Nanobody mutations against an Anaerolineaceae ferredoxin

The target is a ferredoxin from Anaerolineaceae, or possibly one domain of it: MEGTLYQITERCTGCGVCRLWCPVKAIRGHKKSRHVILSSCISCGVCGRVCGFAAIIDDRGSLATRIAMRDWFKPAWDYGLCNGCGKCAEVCPAKCIEMVLTSEGTATHPFLSRPAMCIGCQFCKNCCEKMAIQSS

The starting binder is a 118-residue nanobody (VHH): EVQLVESGGGLVQPGGSLRLSCTASGMDLEDYPIGWYRQAPGNQRELAATISLFDNTDYADSVKGRFTISRDKNTVYLQMNSLKPEDTAVYYCHLMYLDEDGNRYDYWGQGTQVTVSS

Predicted starting complex, target first:
Amino acid sequence: MEGTLYQITERCTGCGVCRLWCPVKAIRGHKKSRHVILSSCISCGVCGRVCGFAAIIDDRGSLATRIAMRDWFKPAWDYGLCNGCGKCAEVCPAKCIEMVLTSEGTATHPFLSRPAMCIGCQFCKNCCEKMAIQSS
Amino acid sequence: EVQLVESGGGLVQPGGSLRLSCTASGMDLEDYPIGWYRQAPGNQRELAATISLFDNTDYADSVKGRFTISRDKNTVYLQMNSLKPEDTAVYYCHLMYLDEDGNRYDYWGQGTQVTVSS
Repeated sequence: MEGTLYQITERCTGCGVCRLWCPVKAIRGHKKSRHVILSSCISCGVCGRVCGFAAIIDDRGSLATRIAMRDWFKPAWDYGLCNGCGKCAEVCPAKCIEMVLTSEGTATHPFLSRPAMCIGCQFCKNCCEKMAIQSS
Repeated sequence: EVQLVESGGGLVQPGGSLRLSCTASGMDLEDYPIGWYRQAPGNQRELAATISLFDNTDYADSVKGRFTISRDKNTVYLQMNSLKPEDTAVYYCHLMYLDEDGNRYDYWGQGTQVTVSS
């Protein structure tokens, strides 16, 4: 089902934090003015996780809840289950997952190379057919 | 303590170019959203350009097409082309830091003067 877009409500103060954290530049606005979310939104949820004013309605029509960044999902791999397919790196909107050589040097596996860029969206976990990805 | 240092300002003729630089002590600039703001005498400080940690850029309408924000690991740049007298201002580097608990911190440099006059 295509859902509704994420929406910014009148509670928005125009602080711009959500716009700066959006990996796809789907948020527009000026300082002190209500921001808007454009149709390029990928429903990653980061704007809701960072909003200190409870101004974000998610794509199911529910108020998004701010979450402390230490509690955001970050991927950790079970390399015994991982087959090295690389889909998690391809789907990552923040491009913070790289395929790197294993310690044996014979194959590649995914690695969270820039954890500060991870936005907690879980797209990597949700695409993994081997169910090799869990929260670290 | 985070300290931002701007450089590259100066006096330039209309139509000229300048490149501003911003560096920080105590942190790498590539991990944070960075902005260039400017303030002309008698005006409010206004945003000129921003770059997110995903390298998404945004510009004020008054500078779009003439200014380019970019960065490497340690330095954020503002390339200013086709400068006009209206661009005369003190330019400030700005870093926004959001901590793990959601507290917002804003850091500003001391500013660098850009003067565009014949």

Residues are numbered sequentially along each chain, not by an antibody scheme. Every structure and every effect on binding described here comes from computation rather than experiment.

The starting design meets the target with all three CDR loops. In CDR1, Glu30 and Asp31 engage target Arg114, and Pro33 rests on target Leu20. In CDR2, Leu53 and Phe54 lie against a nonpolar patch around target Trp21 and Met117, Asn56 and Thr57 hydrogen-bond to the target loop running from Cys22 to Lys25, and Asp58 pairs with target Arg19. In CDR3, Met96 and Leu98 make nonpolar contacts, Glu100 and Asp101 bond to the target stretch from Arg66 to Arg70, and Arg104 reaches the backbone of target Cys15. Each mutant is made from the best design so far and compared with it.

Mutant 1. Does S52D affect how the nanobody binds the target? Prediction: It seems to, and binding weakens. Ser52, in CDR2, only grazes target Leu20. Asp52 forms a salt bridge with target Arg66, but the nanobody sits in a different pose. The new ion pair apparently does not make up for leaving the original arrangement. Ser52 stays.

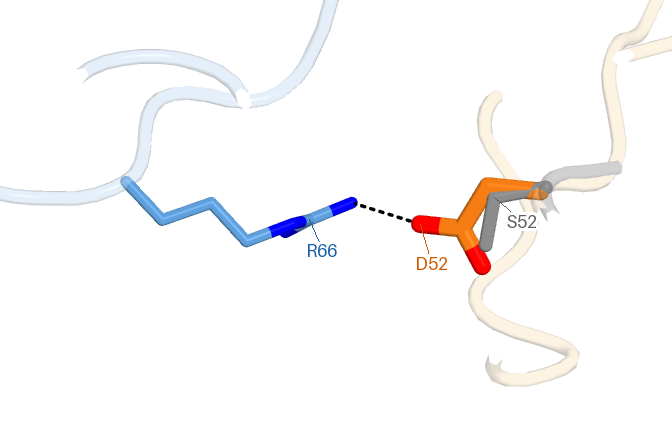
S52D near target Arg66, with the old binder laid onto the new pose, the old side chain in gray, the new one in orange and target residues in blue. Dashes in these pictures mark polar contacts in a single prediction; the text goes by what most predictions agree on, which may be fewer bonds.

Mutant 2. Should I expect F54S to leave binding intact, or change it? Prediction: Change it, much for the worse. The ring of Phe54, in CDR2, nestles among target Trp21, Cys22, Pro23, Ala94, Met117 and Ile119. With serine there, no reliable pose emerges, so its contacts cannot be read. A small polar side chain presumably cannot fill this broad nonpolar site. Phe54 stays.

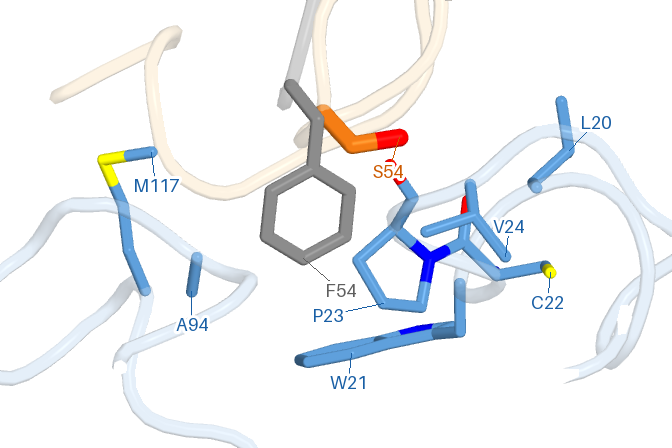
F54S laid onto the earlier design's pose, with target residues including Trp21, Cys22, Pro23, Ala94 and Met117.

Mutant 3. Would M96L make the binder better? Prediction: Probably, yes. Met96, in CDR3, lies against target Val17 and Leu20. Leu96 meets target Trp21 instead, and the nanobody's Pro33 gains contact with that same ring. The shorter, branched side chain may let the nonpolar surfaces close more snugly around the tryptophan. M96L is carried forward.

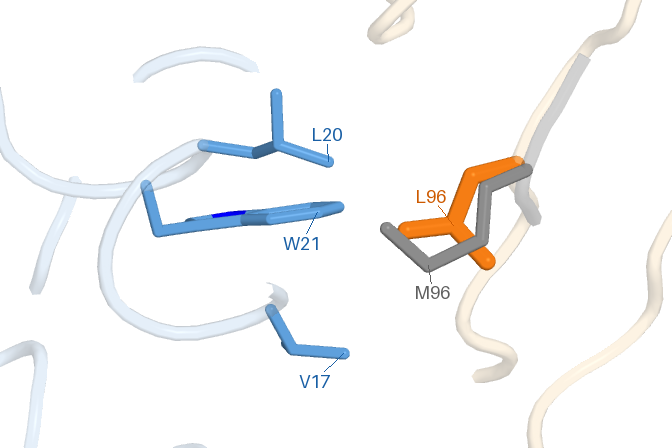
M96L with target Val17, Leu20 and Trp21.

Mutant 4. Does S52A leave the target bound more firmly than the best design so far does? Prediction: No, less firmly. Ala52 packs against target Leu20, which serine only brushes, and the nanobody's Leu53 gains a backbone-to-backbone hydrogen bond with that leucine. However, its Phe54 loses contact with target Trp21. Drawing this part of CDR2 toward the target may disturb a better fit nearby. The mutation is dropped.

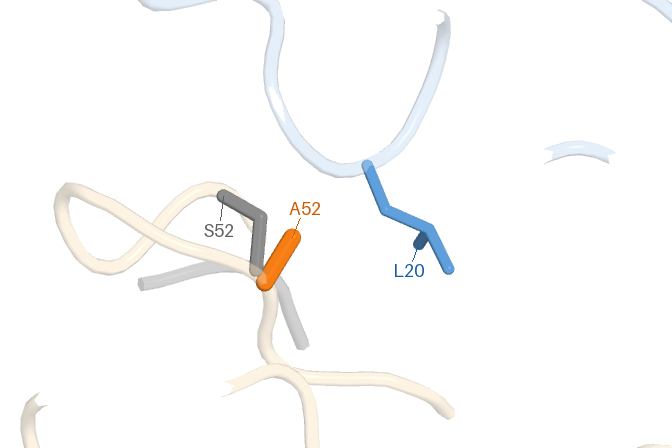
S52A beside target Leu20.

Mutant 5. Indicate whether R104I raises, lowers or preserves binding. Prediction: It lowers it sharply. In the best design so far, Arg104 of CDR3 only skims target Cys15 and Val17, whereas Ile104 packs against both. These contacts do not explain the loss. Arginine's reach or polar tip may matter, since it hydrogen-bonds to the backbone of target Cys15 in the starting design, as an isoleucine side chain cannot. Arg104 stays.

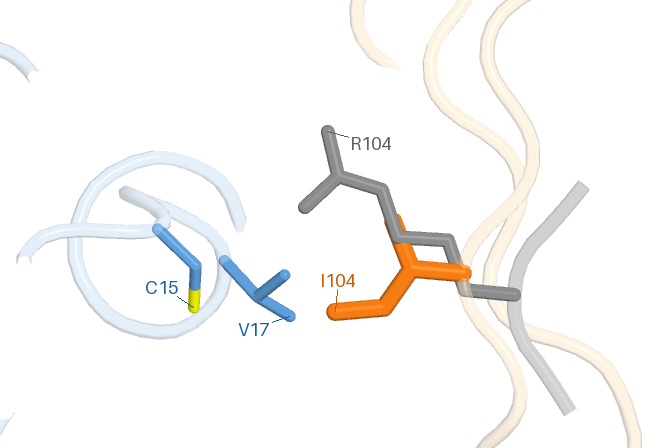
R104I with target Cys15 and Val17.

Mutant 6. Tell me whether E30R/I34V affects binding. Prediction: It seems to, and binding improves. In CDR1, Glu30 by now hardly reaches target Arg114. Arg30 lies against that residue and hydrogen-bonds to it through its own backbone, although this brings like charges close together. Neither Ile34 nor Val34 has a steady target contact, while the nanobody's Arg104 gains packing on target Val17. Better contact with the target arginine could outweigh the repulsion, or Val34 could subtly reposition the loop, so neither mutation can take the credit alone. Both are carried forward.

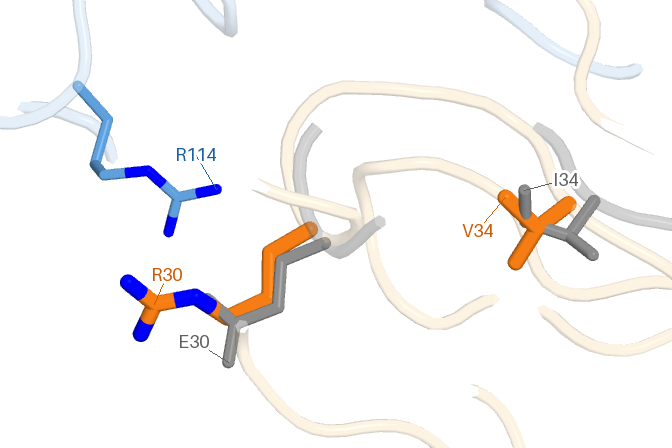
E30R/I34V with target Arg114.

Mutant 7. Should I expect D101N to change binding, or leave it intact? Prediction: Leave it about intact. Asp101, in CDR3, forms a salt bridge with target Arg70 and hydrogen-bonds through its backbone to target Arg66. Asn101 keeps the backbone bond and replaces the salt bridge with a hydrogen bond. A neutral polar partner seems to serve about as well as a charged one here. With nothing gained, Asp101 stays.

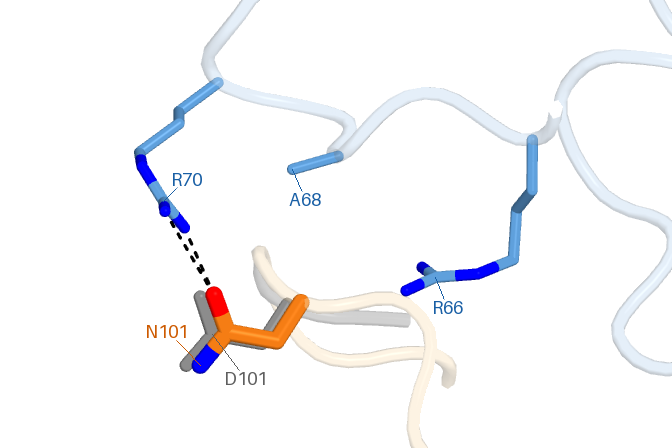
D101N with target Arg66, Ala68 and Arg70.

Mutant 8. Would D99S improve the binder? Prediction: Probably not; it looks unchanged. Asp99, in CDR3, has only a glancing contact with target Met69, and the same is true of Ser99. This side chain appears to contribute little to the interface, with or without its charge. Asp99 stays.

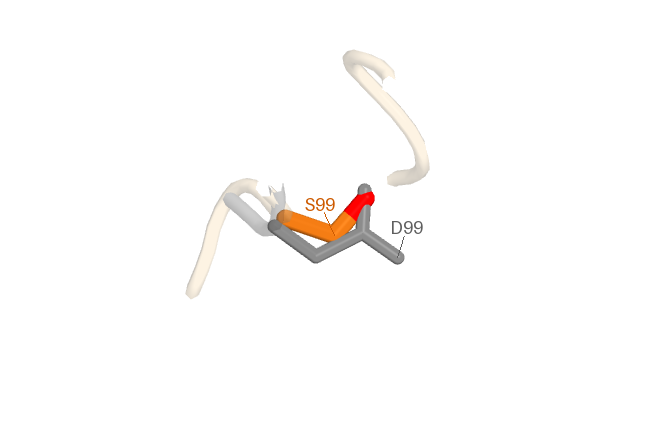
D99S, with no target residue near enough to be drawn.

Mutant 9. Does D31E/F54L hold the target more firmly than the best design so far? Prediction: No, far less firmly. Asp31, in CDR1, pairs with target Arg114 and touches target Ala116, while the nanobody's Phe54 fills its site between target Trp21, Pro23 and Met117. The double mutant yields no dependable pose. Glutamate keeps the charge but lengthens the side chain, and leucine stays nonpolar but lacks the ring. Either could spoil the fit, and this mutant alone cannot separate them. Both are dropped.

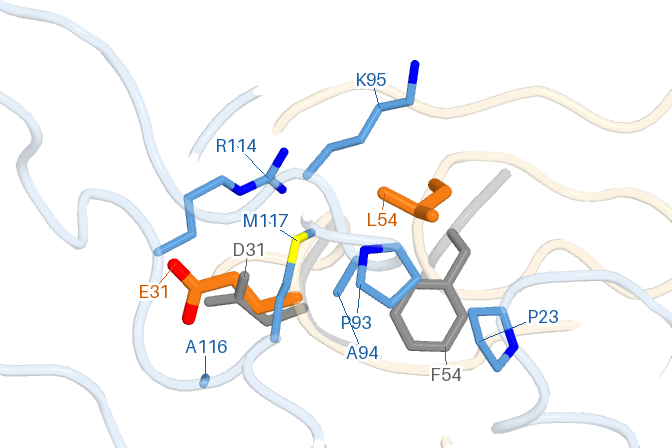
D31E/F54L with target residues including Pro23, Ala94, Arg114, Ala116 and Met117.

Mutant 10. Does G102V raise, lower or preserve binding? Prediction: It raises it. Gly102, in CDR3, scarcely meets target Arg66, but Val102 packs against target Val50, Arg66 and Ala68. Some contacts go: the nanobody's Glu100 stops packing on target Arg70, its Asp101 loses the backbone bond to target Arg66, and its Arg104 stops packing on target Val17. Filling the space beside the glycine with a compact nonpolar group evidently outweighs these losses. G102V is carried forward.

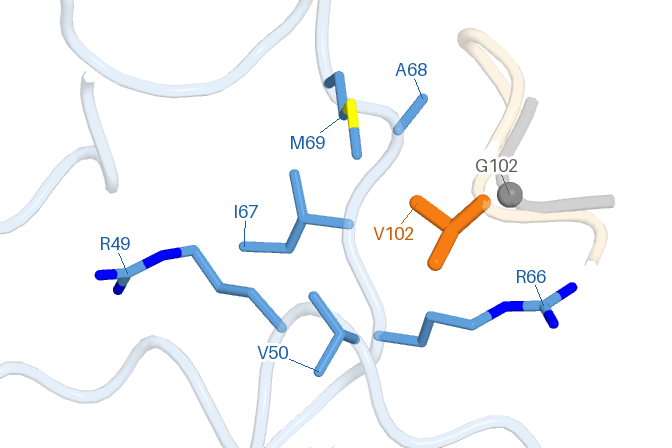
G102V with target residues including Val50, Arg66 and Ala68.

Mutant 11. Does F54L on its own affect binding? Prediction: It seems to, and binding weakens greatly. Leu54 keeps the contacts with target Pro23 and Ala94 and adds target Lys95, but gives up those that phenylalanine makes with target Trp21, Cys22, Met117 and Ile119. The nanobody's Asn56 also loses its hydrogen bond to the backbone of target Cys22. Being nonpolar is apparently not enough, as the site seems to need the breadth of an aromatic ring. F54L could therefore account for the loss in mutant 9, leaving the effect of D31E unknown. Phe54 stays.

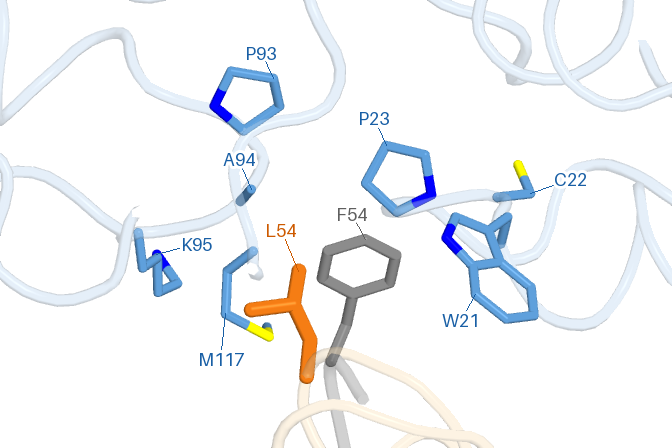
F54L with target residues including Trp21, Cys22, Pro23, Ala94, Lys95 and Met117.

Mutant 12. Should I expect S52P to leave binding as it is, or change it? Prediction: Change it, for the worse. Like alanine, Pro52 turns serine's faint touch on target Leu20 into packing, and the nanobody's Leu53 gains a backbone bond to that residue. This time its Asp58 loses the salt bridge with target Arg19. Aspartate, alanine and proline each gain a local contact while disturbing something else, which suggests that serine helps CDR2 sit well as a whole. Ser52 stays.

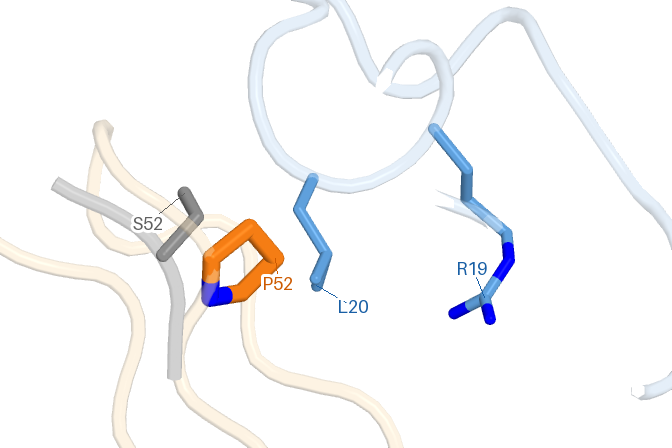
S52P with target Arg19 and Leu20.

Mutant 13. Would L98I/E100S make a better binder? Prediction: Probably not; it looks far worse. In CDR3, Leu98 reaches target Val17, Trp21, Val50 and Met69, whereas Ile98, which branches closer to the backbone, misses the tryptophan and Val50. Ser100 keeps the backbone-to-backbone bond with target Met69 but lacks the hydrogen bond from the Glu100 side chain to the backbone of target Arg70. The nanobody's Leu96 picks up target Leu20, seemingly too little to compensate. Either mutation or both may be responsible, and both are dropped.

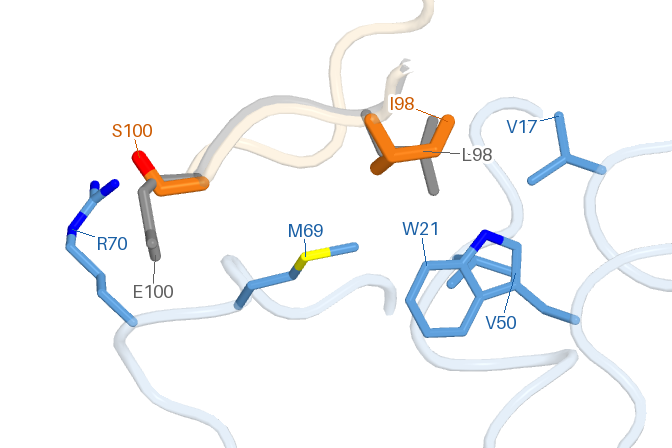
L98I/E100S with target Val17, Trp21, Val50, Met69 and Arg70.

Mutant 14. Is the target bound more firmly with V102K/R104Q than with the best design so far? Prediction: No, much less firmly. Lys102 hydrogen-bonds with target Arg66 and lies along target Arg66, Ile67 and Ala68, but gives up valine's contact with target Val50. Gln104 only brushes target Val17, without the bond that Arg104 now makes to the backbone of target Cys15. The nanobody's Glu100 gains a backbone bond to target Arg70, yet its Pro33 and Leu96 lose target Trp21, and its Leu98 loses target Val17. The new polar bonds seem a poor trade for central packing, though the blame cannot be divided between the mutations. Both are dropped.

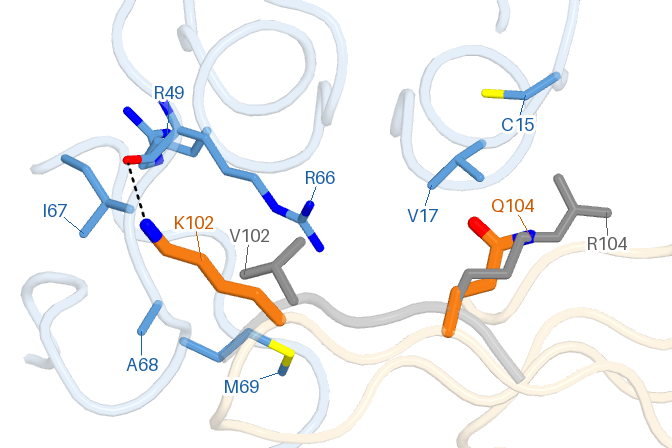
V102K/R104Q with target residues including Cys15, Val17, Arg66, Ile67 and Ala68.

Mutant 15. Indicate whether D58S raises, lowers or preserves binding. Prediction: It lowers it. Asp58, in CDR2, forms salt bridges with target Arg19 and Lys25, while Ser58 has no lasting target contact. The nanobody's Asn56 also loses its bonds to the backbone of target Cys22 and Pro23, although its Leu53 gains a backbone bond with target Leu20. The negative charge probably pins this end of the loop to the basic target residues. Asp58 stays.

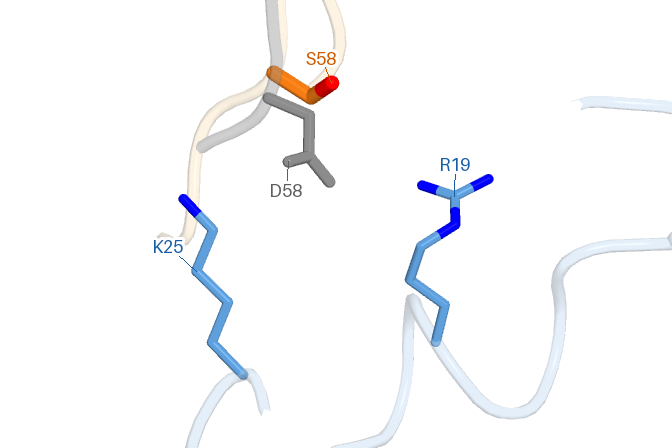
D58S with target Arg19 and Lys25.

Mutant 16. Tell me whether L53R/E100R affects binding. Prediction: It seems to, and binding weakens. Arg53 keeps leucine's packing on target Trp21 and Met117 and adds a hydrogen bond to the backbone of target Ala116. Arg100 keeps the backbone bond with target Met69 but loses glutamate's bond to the backbone of target Arg70. Elsewhere, the nanobody's Arg30 loses its bond to target Arg114, its Asp31 loses target Ala116, and its Asn56 loses the bond to target Pro23. Added positive charge may suit this arginine-rich surface poorly, but neither mutation is tested alone. Both are dropped.

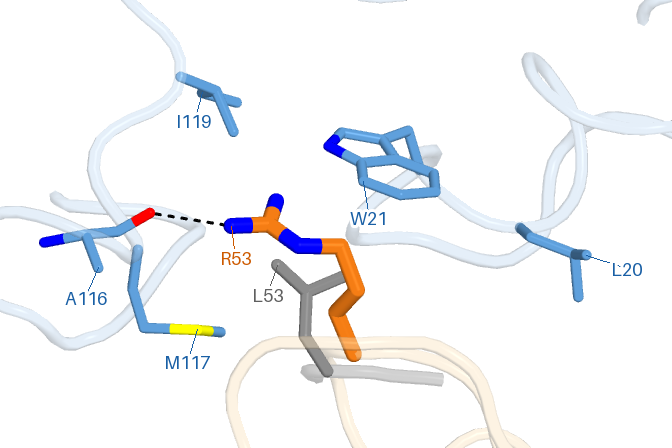
L53R with target residues including Trp21, Ala116 and Met117.

The best design overall is mutant 10, which carries E30R/I34V/M96L/G102V. It has a confidently modelled interface and is predicted to bind far better than the starting design.

Its sequence is: EVQLVESGGGLVQPGGSLRLSCTASGMDLRDYPVGWYRQAPGNQRELAATISLFDNTDYADSVKGRFTISRDKNTVYLQMNSLKPEDTAVYYCHLLYLDEDVNRYDYWGQGTQVTVSS

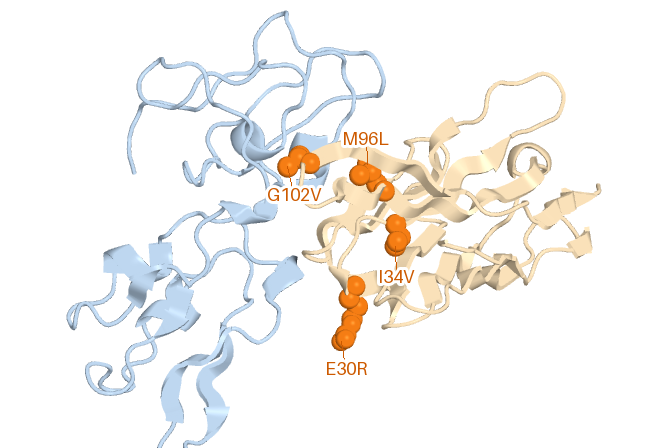
The whole final complex, with the target in pale blue, the nanobody in pale orange and the side chains that differ from the start as orange spheres.

What does this target want from a binder? The predictions favor close nonpolar packing around target Trp21, supplied by the nanobody's Pro33, Leu53, Phe54, Leu96 and Leu98. Position 54 needs the aromatic ring most clearly, since both serine and leucine bring large predicted losses. Leucine does better than methionine at 96, and a compact valine does better than glycine at 102, against target Val50 and Ala68.

Around that core, the predictions favor an acidic residue at binder position 58 for target Arg19 and Lys25, serine at 52, and arginine at 104 near the backbone of target Cys15. Arg30 and Val34 are supported only as a pair. The nanobody's Asp31, Leu53, Leu98 and Glu100 are sensible to keep, although they are changed only alongside other mutations. Binder position 99 tolerates serine, and 101 tolerates asparagine.

The changes to avoid are those that loosen packing on target Trp21, remove the charge at binder position 58, or gain a local contact by unsettling the rest of CDR2. In these models, an extra salt bridge, hydrogen bond or nonpolar contact is no guarantee of a better fit overall.